Student: The target is a DUF4878 domain-containing protein from Nocardia: MNRTNRALHALVTVSLPVLVLSGCGGTDAEAGKAGEPTESALRAEATKMTDALADHDYAAAYRFRSARCKLTLNEDDYVASMAQLYDGRDLKSKPARITVTTSGSTGTVTVEHSDARAGQDDTKPKTWTFIDGQWRFDNC

The starting nanobody, numbered sequentially along its chain, is: EVQLVESGGGQVETGGSLRLSCQASGSTFSIYSMAWFRQRPGKEREFVATISARDGTTTYGSSVKGRFTISRDNAKSTVYLQMNSLKPEDTAVYYCYAVNVLSESWGQGTQVTVSS

A model of the two together, with the target as the first chain:
């Protein structure tokens, strides 16, 4: 399944180099990273991942995981495991309660469902980390 | 929670071979993705190899690809690391690692020493 979201960005900065503009690689220093590690940004990303799980779109949910978490748990194993936990649940009739806190580039997220199988969920806070301009699920 | 115990470490000469084993207990082995990591003297722990739970898909770190082979035997609840063409740079403590969406576990490590 080729759901690759390839952001094509051709960064061509030919016009200004110069001088000392000799930062570390020039334009990289000025471009900065997209986004900031805010609580509202974490809540937005955690909500998207939670919505993907509620839609039973486990491939989409997998994309929120950090590279570190993906290294030893590949998409196929993840999808199969999450299907066992989520298939057959109605998680869309009543929204999950999502609690978020942040400290610098680290955050924690708790997700609470209210459906008949919610009692089987692990509701401990989960670690997220702000990596390369984006919050990632990093509880692994 | 799964418990992991490594074995098969030891000393071997450059160019030699060694097979590590990691025995799992306390939980259903077949649902875990399994991996080997190593920690060389003075270095951080680094990825060596992984084998998935569902279909046995393997991935290797670039420094060991072609020389090391990870495999698993679900009936024996065991993951293996066959290490061929060993070099002094492979000297490290090797750790077994198990993970699924719910949990992760590390073994205690086994020493491999490759002498010149």
């Amino acid at each position: 399944m080729n759901r690759t979201n390839r952001a094509l960005h051709a960064l061509v900065t030919v016009s200004l180099p110069v001088l000392v503009l000799s930062g570390c690689g020039g334009t990289d220093a000025e471009a900065g990273k997209a986004g900031e590690p805010t609580e509202s940004a974490l809540r937005a990303e955690a909500t998207k991942m939670t919505d993907a799980l509620a839609d039973h779109d486990y491939a989409a949910a997998y994309r929120f995981r950090s590279a570190r978490c993906k290294l030893t748990l590949n998409e196929d194993d993840y999808v199969a495991s999450m299907a066992q936990l989520y298939d057959g649940r109605d998680l869309k009739s009543k929204p999950a309660r999502i609690t978020v806190t942040t400290s610098g580039s680290t955050g924690t997220v708790t997700v609470e469902h209210s459906d008949a199988r919610a009692g089987q969920d692990d509701t401990k806070p989960k670690t997220w980390t702000f990596i390369d301009g984006q919050w990632r699920f990093d509880n692994c | 929670e799964v418990q992991l115990v490594e074995s098969g470490g030891g000393q071997v000469e450059t160019g030699g071979s060694l097979r590590l084993s990691c025995q799992a207990s306390g939980s259903t082995f077949s649902i875990y993705s399994m991996a080997w990591f190593r920690q060389r003297p003075g270095k951080e722990r680094e990825f060596v190899a992984t084998i998935s739970a569902r279909d046995g898909t393997t991935t290797y770190g670039s420094s060991v690809k072609g020389r090391f082979t990870i495999s698993r035997d679900n009936a024996k609840s065991t993951v293996y690391l066959q290490m061929n063409s060993l070099k002094p740079e492979d000297t490290a403590v090797y750790y077994c690692y198990a993970v699924n969406v719910l949990s992760e576990s590390w073994g205690q490590g086994t020493q491999v020493t490759v002498s010149s």

Tutor: All structures and binding changes here are computed predictions, not laboratory measurements.

Student: The first mutant is A53K+Y97H. The binder's A53, in CDR2, makes a backbone hydrogen bond to target D77, and its Y97, in CDR3, rests against target T72. Would swapping the starting design for this one improve predicted binding?

Tutor: No, it is a large setback. K53 keeps the backbone bond, lies against D77 and hydrogen-bonds to target S81, while H97 still meets T72. These contacts don't explain the loss, and neither edit can be singled out.

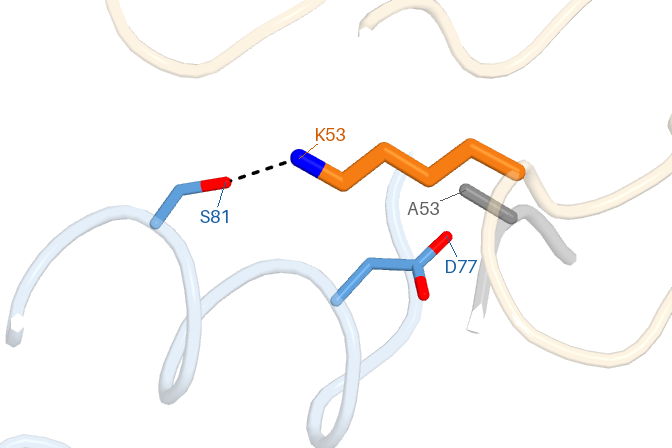
A53K beside target D77 and S81, with the old side chain gray, the new one orange and target residues blue. In every panel, a dashed line is a polar contact in that particular model; only those that persist from model to model count as bonds in the text.

Student: In CDR1, S33 hydrogen-bonds to the backbone of target T72. In CDR2, R54 contacts target D76, D77 and A80, with a backbone bond to D77. CDR3's S103 has no steady partner. Does S33A+R54L+S103F sacrifice binding strength?

Tutor: No, predicted strength improves, making this the current lead. A33 grazes target T72, L73 and D77, L54 retains the D76 contact and backbone bond, and F103 finds no steady partner either. Losing a hydrogen bond and a positive charge near two aspartates is no obvious recipe for a gain, so the cause is unclear.

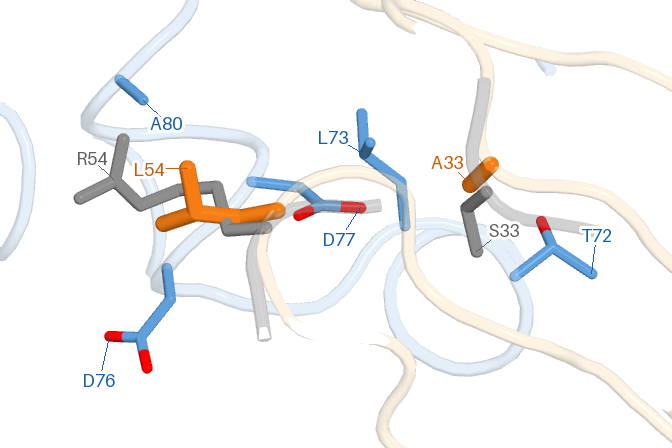
R54L and S33A with target T72, L73, D76, D77 and A80.

Student: In CDR3, V99 sits against target T72, V101 against target Y78, S81 and M82, and E104 against target C140. How would you characterise the impact of V99Q+V101L+E104P on the bound state?

Tutor: The modelled bound state is greatly destabilised, and no reliable pose emerges. Added polarity, extra bulk or proline's backbone constraint could each disturb the loop's fit.

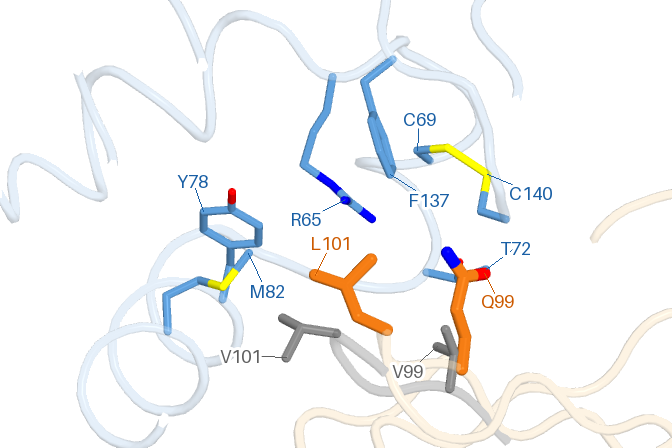
V101L and V99Q laid onto the earlier pose, near target T72, Y78, M82 and C140.

Student: L54P replaces the leucine that contacts target D76 and bonds through its backbone to D77. Would it improve on the current lead?

Tutor: No, a major setback is predicted, with no dependable pose. Proline lacks an amide hydrogen and restricts the backbone, so it may disrupt the CDR2 geometry behind that bond.

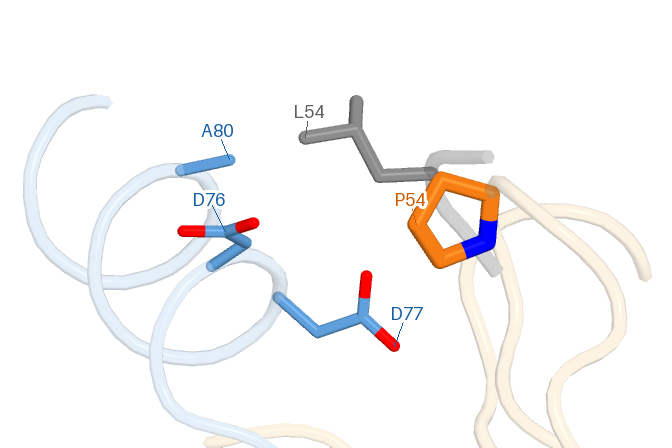
L54P with target D76, D77 and A80.

Student: L54R+T57I changes that same leucine along with CDR2's T57, which brushes target N74. Does it cost binding strength?

Tutor: Yes, predicted strength falls sharply. R54 keeps the backbone bond to target D77 but leans on A80 instead of D76. Leucine may suit this spot better, although T57I, still only brushing N74, could also be responsible.

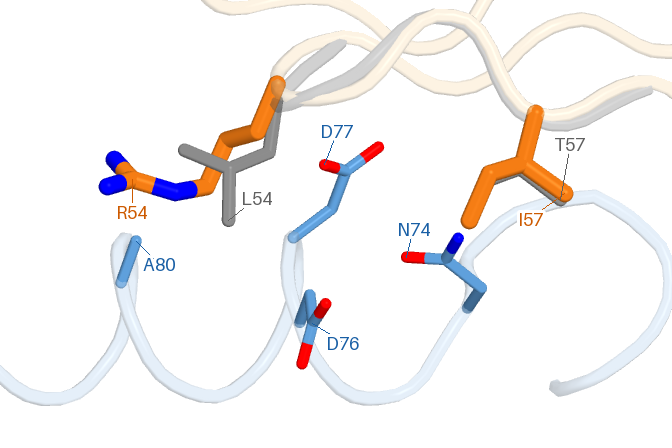
L54R and T57I near target N74, D76, D77 and A80, with the old binder laid onto the new pose.

Student: CDR2's D55 lies near the like charge of target D76. In CDR3, N100 grazes target L73 and E104 meets target C140. What does D55E+N100M+E104L do to the bound state?

Tutor: It is strongly destabilised in the prediction, leaving the pose uncertain. Glutamate presumably preserves the repulsion, and two polar side chains become hydrophobic, but their effects can't be separated.

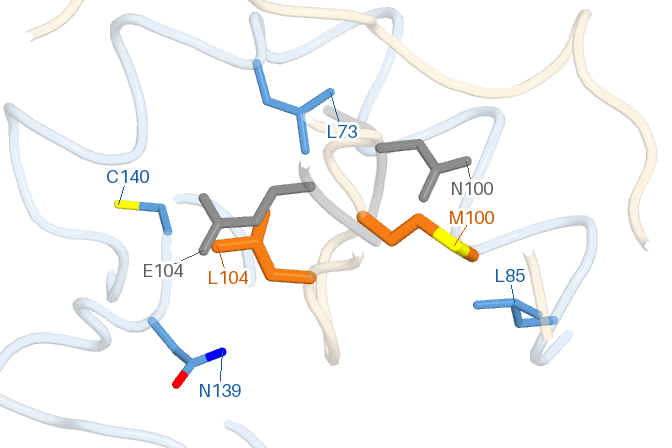
E104L and N100M with target L73, L85, N139 and C140.

Student: A53R+N100V alters the alanine bonded to target D77 and the asparagine grazing target L73. Would it make a better lead?

Tutor: No, predicted binding is far worse. The pose shifts: R53 keeps the backbone bond and lies against D77, V100 skims target S81, and binder L54 and V99 gain contacts with target D77 and L73, respectively. Position 53 may prefer a small residue, though neither long replacement comes alone.

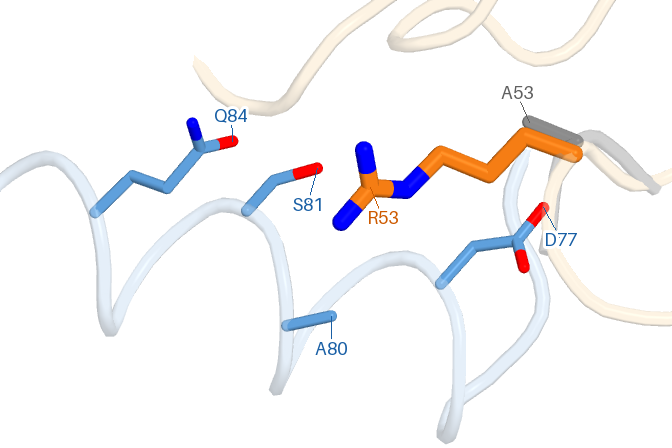
A53R with target D77, A80, S81 and Q84.

Student: CDR2's S52 makes only light contact with target N74 and D77. Does S52K sacrifice strength?

Tutor: Yes, a great deal of predicted strength is lost, and the binder can't be placed reliably. Despite the acidic target residues nearby, lysine may simply be too long to fit.

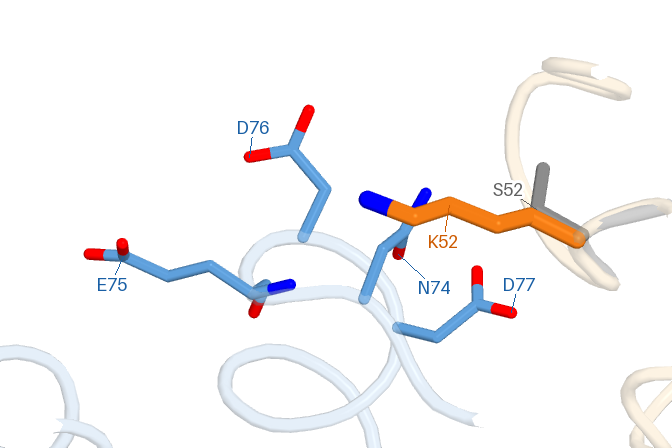
S52K laid onto the earlier pose, beside target N74, E75, D76 and D77.

Student: How does S52D, at the same serine beside target N74 and D77, affect the bound state?

Tutor: The modelled complex is severely destabilised, again without a trustworthy pose. Repulsion from D77 could contribute, but with both charges faring badly, limited room is the likelier shared cause.

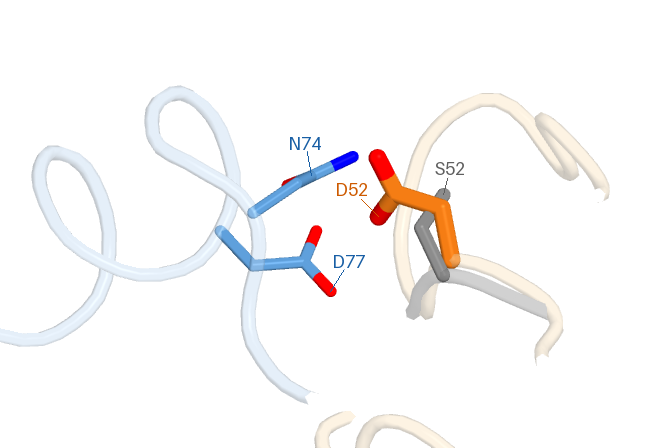
S52D laid onto the earlier pose, beside target N74 and D77.

Student: Binder L54 meets target D76 and D77, N100 grazes target L73, and V101 covers target Y78, S81 and M82. Would switching to L54M+N100H+V101Y help?

Tutor: No, it is a large predicted setback, with no settled pose. Tyrosine might crowd the helical surface that valine fits, although the other edits may matter too.

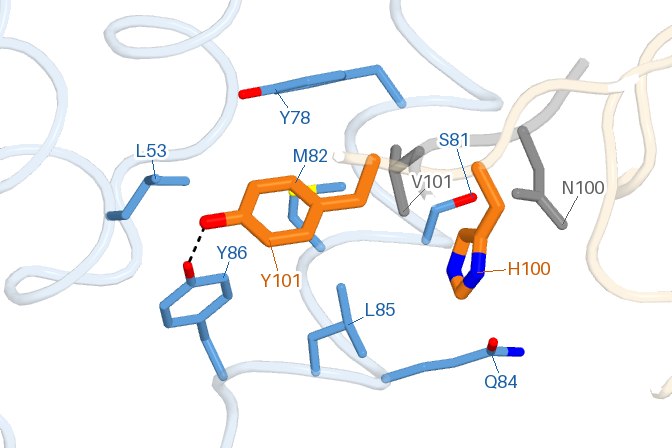
V101Y and N100H with target Y78, S81, M82 and L85.

Student: S52N puts a neutral amide in place of the serine skimming target N74 and D77. Does that give up strength?

Tutor: Yes, computed binding is much weaker, and no clear pose forms. Positive, negative and neutral replacements all lose, and all are larger than serine. That suggests a tight space or a loop shape that depends on serine, however light its target contacts.

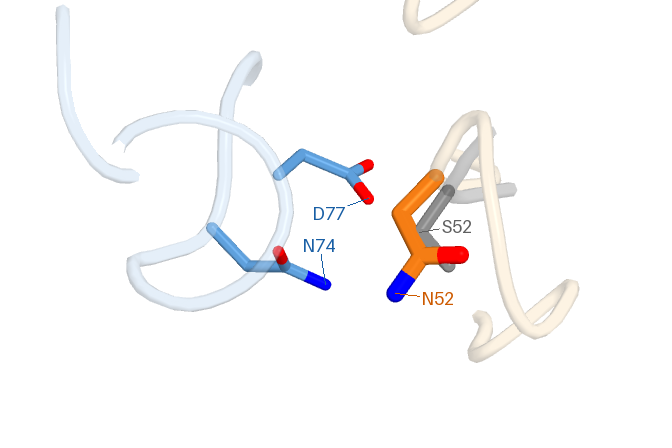
S52N with target N74 and D77.

Student: CDR1's A35 brushes target T72, CDR2's T50 brushes target L71 and T72, and A53 bonds to target D77. How would you characterise A35H+T50M+A53Y?

Tutor: The predicted bound state is heavily destabilised, and its geometry is uncertain. All three side chains grow, so crowding is plausible.

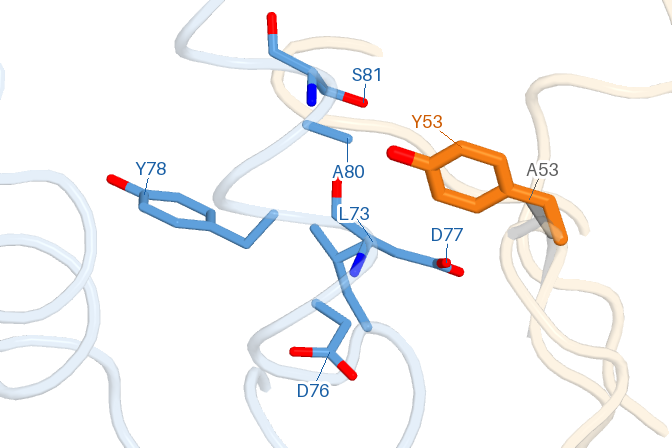
A53Y laid onto the earlier pose, near target D76, D77, A80 and S81.

Student: D55R reverses the binder's negative charge next to target D76. Would swapping the current lead for it improve our hit?

Tutor: Yes, an improvement is predicted, and D55R is carried forward. R55 forms a salt bridge with D76. This lone edit probably helps by turning repulsion into attraction.

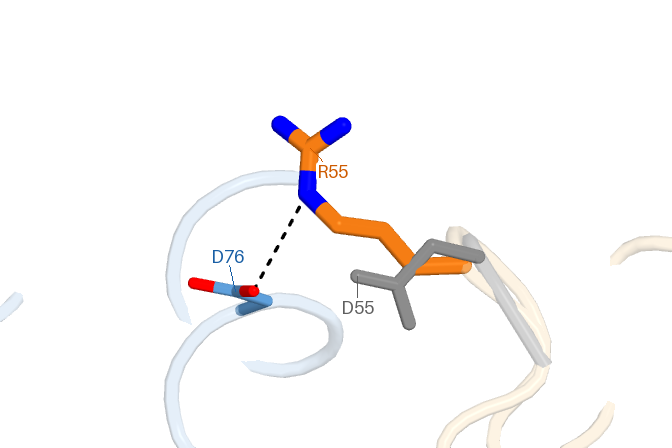
D55R beside target D76, with the old binder laid onto the new pose.

Student: Binder Y97 rests on target T72, while F103 has no steady contact. Does Y97S+F103L sacrifice strength?

Tutor: No, predicted strength is roughly preserved, though the current lead stays. Neither S97 nor L103 holds a steady contact, and binder V99 loses its hold on T72. The aromatic ring at 97 therefore seems dispensable, at least in this pairing.

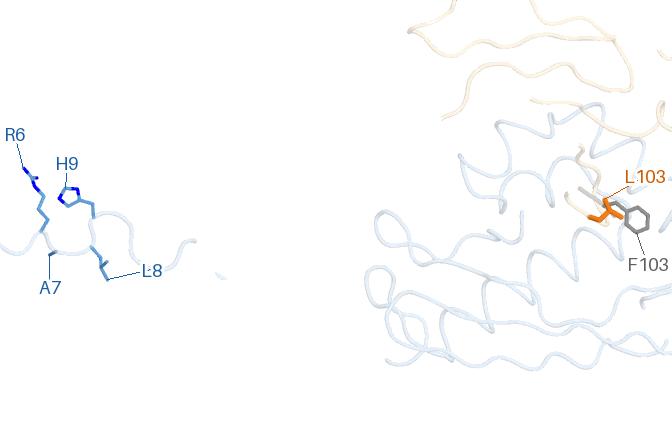
F103L with target R6, A7, L8 and H9.

Student: In CDR3, L102 lies against target L85, and E104 now only skims target R3, R6 and C140. What is the impact of L102Q+E104Q on the bound state?

Tutor: The modelled bound state is stabilised, and both edits join the current lead. Q102 keeps the L85 contact, and Q104 settles against C140. Glutamine may suit these spots by offering a carbon chain for packing and an uncharged polar tip, but either edit could account for the gain.

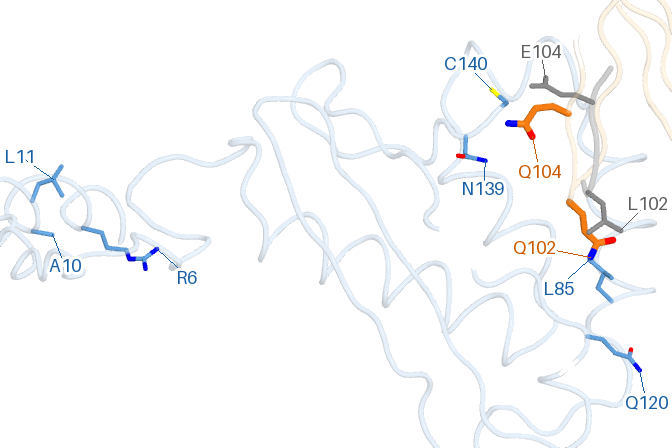
E104Q and L102Q with target R6, L85, N139 and C140.

Student: CDR2's T59 grazes target L71, and binder Y97 and V99 both meet target T72. Would T59A+Y97L+V99G be an upgrade?

Tutor: No, the prediction is a steep setback. L97 still reaches T72, but A59 and G99 have no steady contact. Since Y97S+F103L loses the V99 contact harmlessly, glycine's flexibility may matter more than the missing contact, though this mutant doesn't isolate it.

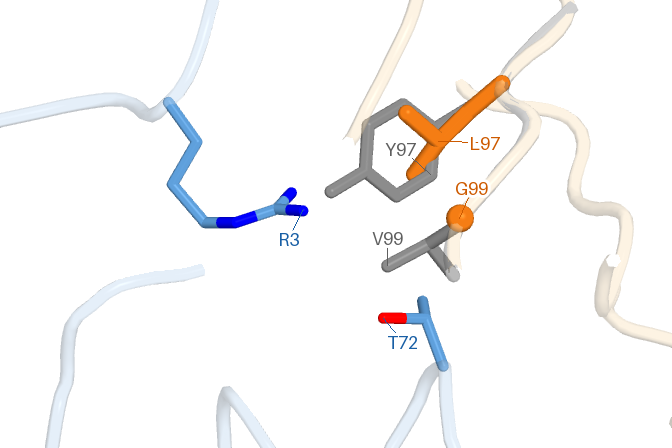
Y97L and V99G near target R3 and T72, with the old binder laid onto the new pose.

Student: Does Y97D alone, replacing the tyrosine against target T72, sacrifice strength?

Tutor: Yes, predicted strength drops greatly. D97 only grazes T72. Serine is tolerated here, so the likely problem is a negative charge in a partly buried spot, more than the lost ring.

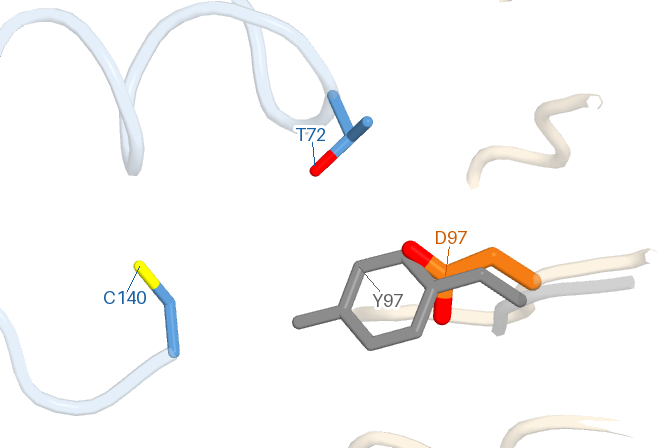
Y97D with target T72 and C140.

Student: Which design comes out best overall?

Tutor: The one carrying S33A+R54L+D55R+L102Q+S103F+E104Q. Its predicted binding is far better than the starting design's, and its interface is modelled with confidence: EVQLVESGGGQVETGGSLRLSCQASGSTFSIYAMAWFRQRPGKEREFVATISALRGTTTYGSSVKGRFTISRDNAKSTVYLQMNSLKPEDTAVYYCYAVNVQFQSWGQGTQVTVSS

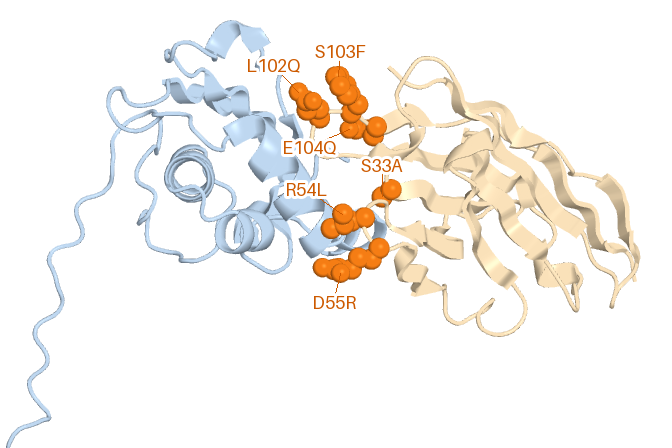
The whole final complex, with the target pale blue, the binder pale orange and side chains that differ from the start as orange spheres.

Student: What does this target want from a binder?

Tutor: The predictions favor hydrophobic cover for target L71 and T72, supplied by framework F37 and F47 together with CDR3's Y97 and V99. At the target's acidic D76 and D77, they favor backbone hydrogen bonds from binder A53 and L54 and, most clearly, a positive arginine at 55. In CDR3, they favor a compact valine at 101 against target Y78, S81 and M82, and the glutamine pair at 102 and 104 against target L85 and C140.

They argue against enlarging binder S52, or placing proline at 54 or aspartate at 97. Bulky residues at 53 or 101 and replacements for V99 also look risky, though that evidence comes only from combined edits.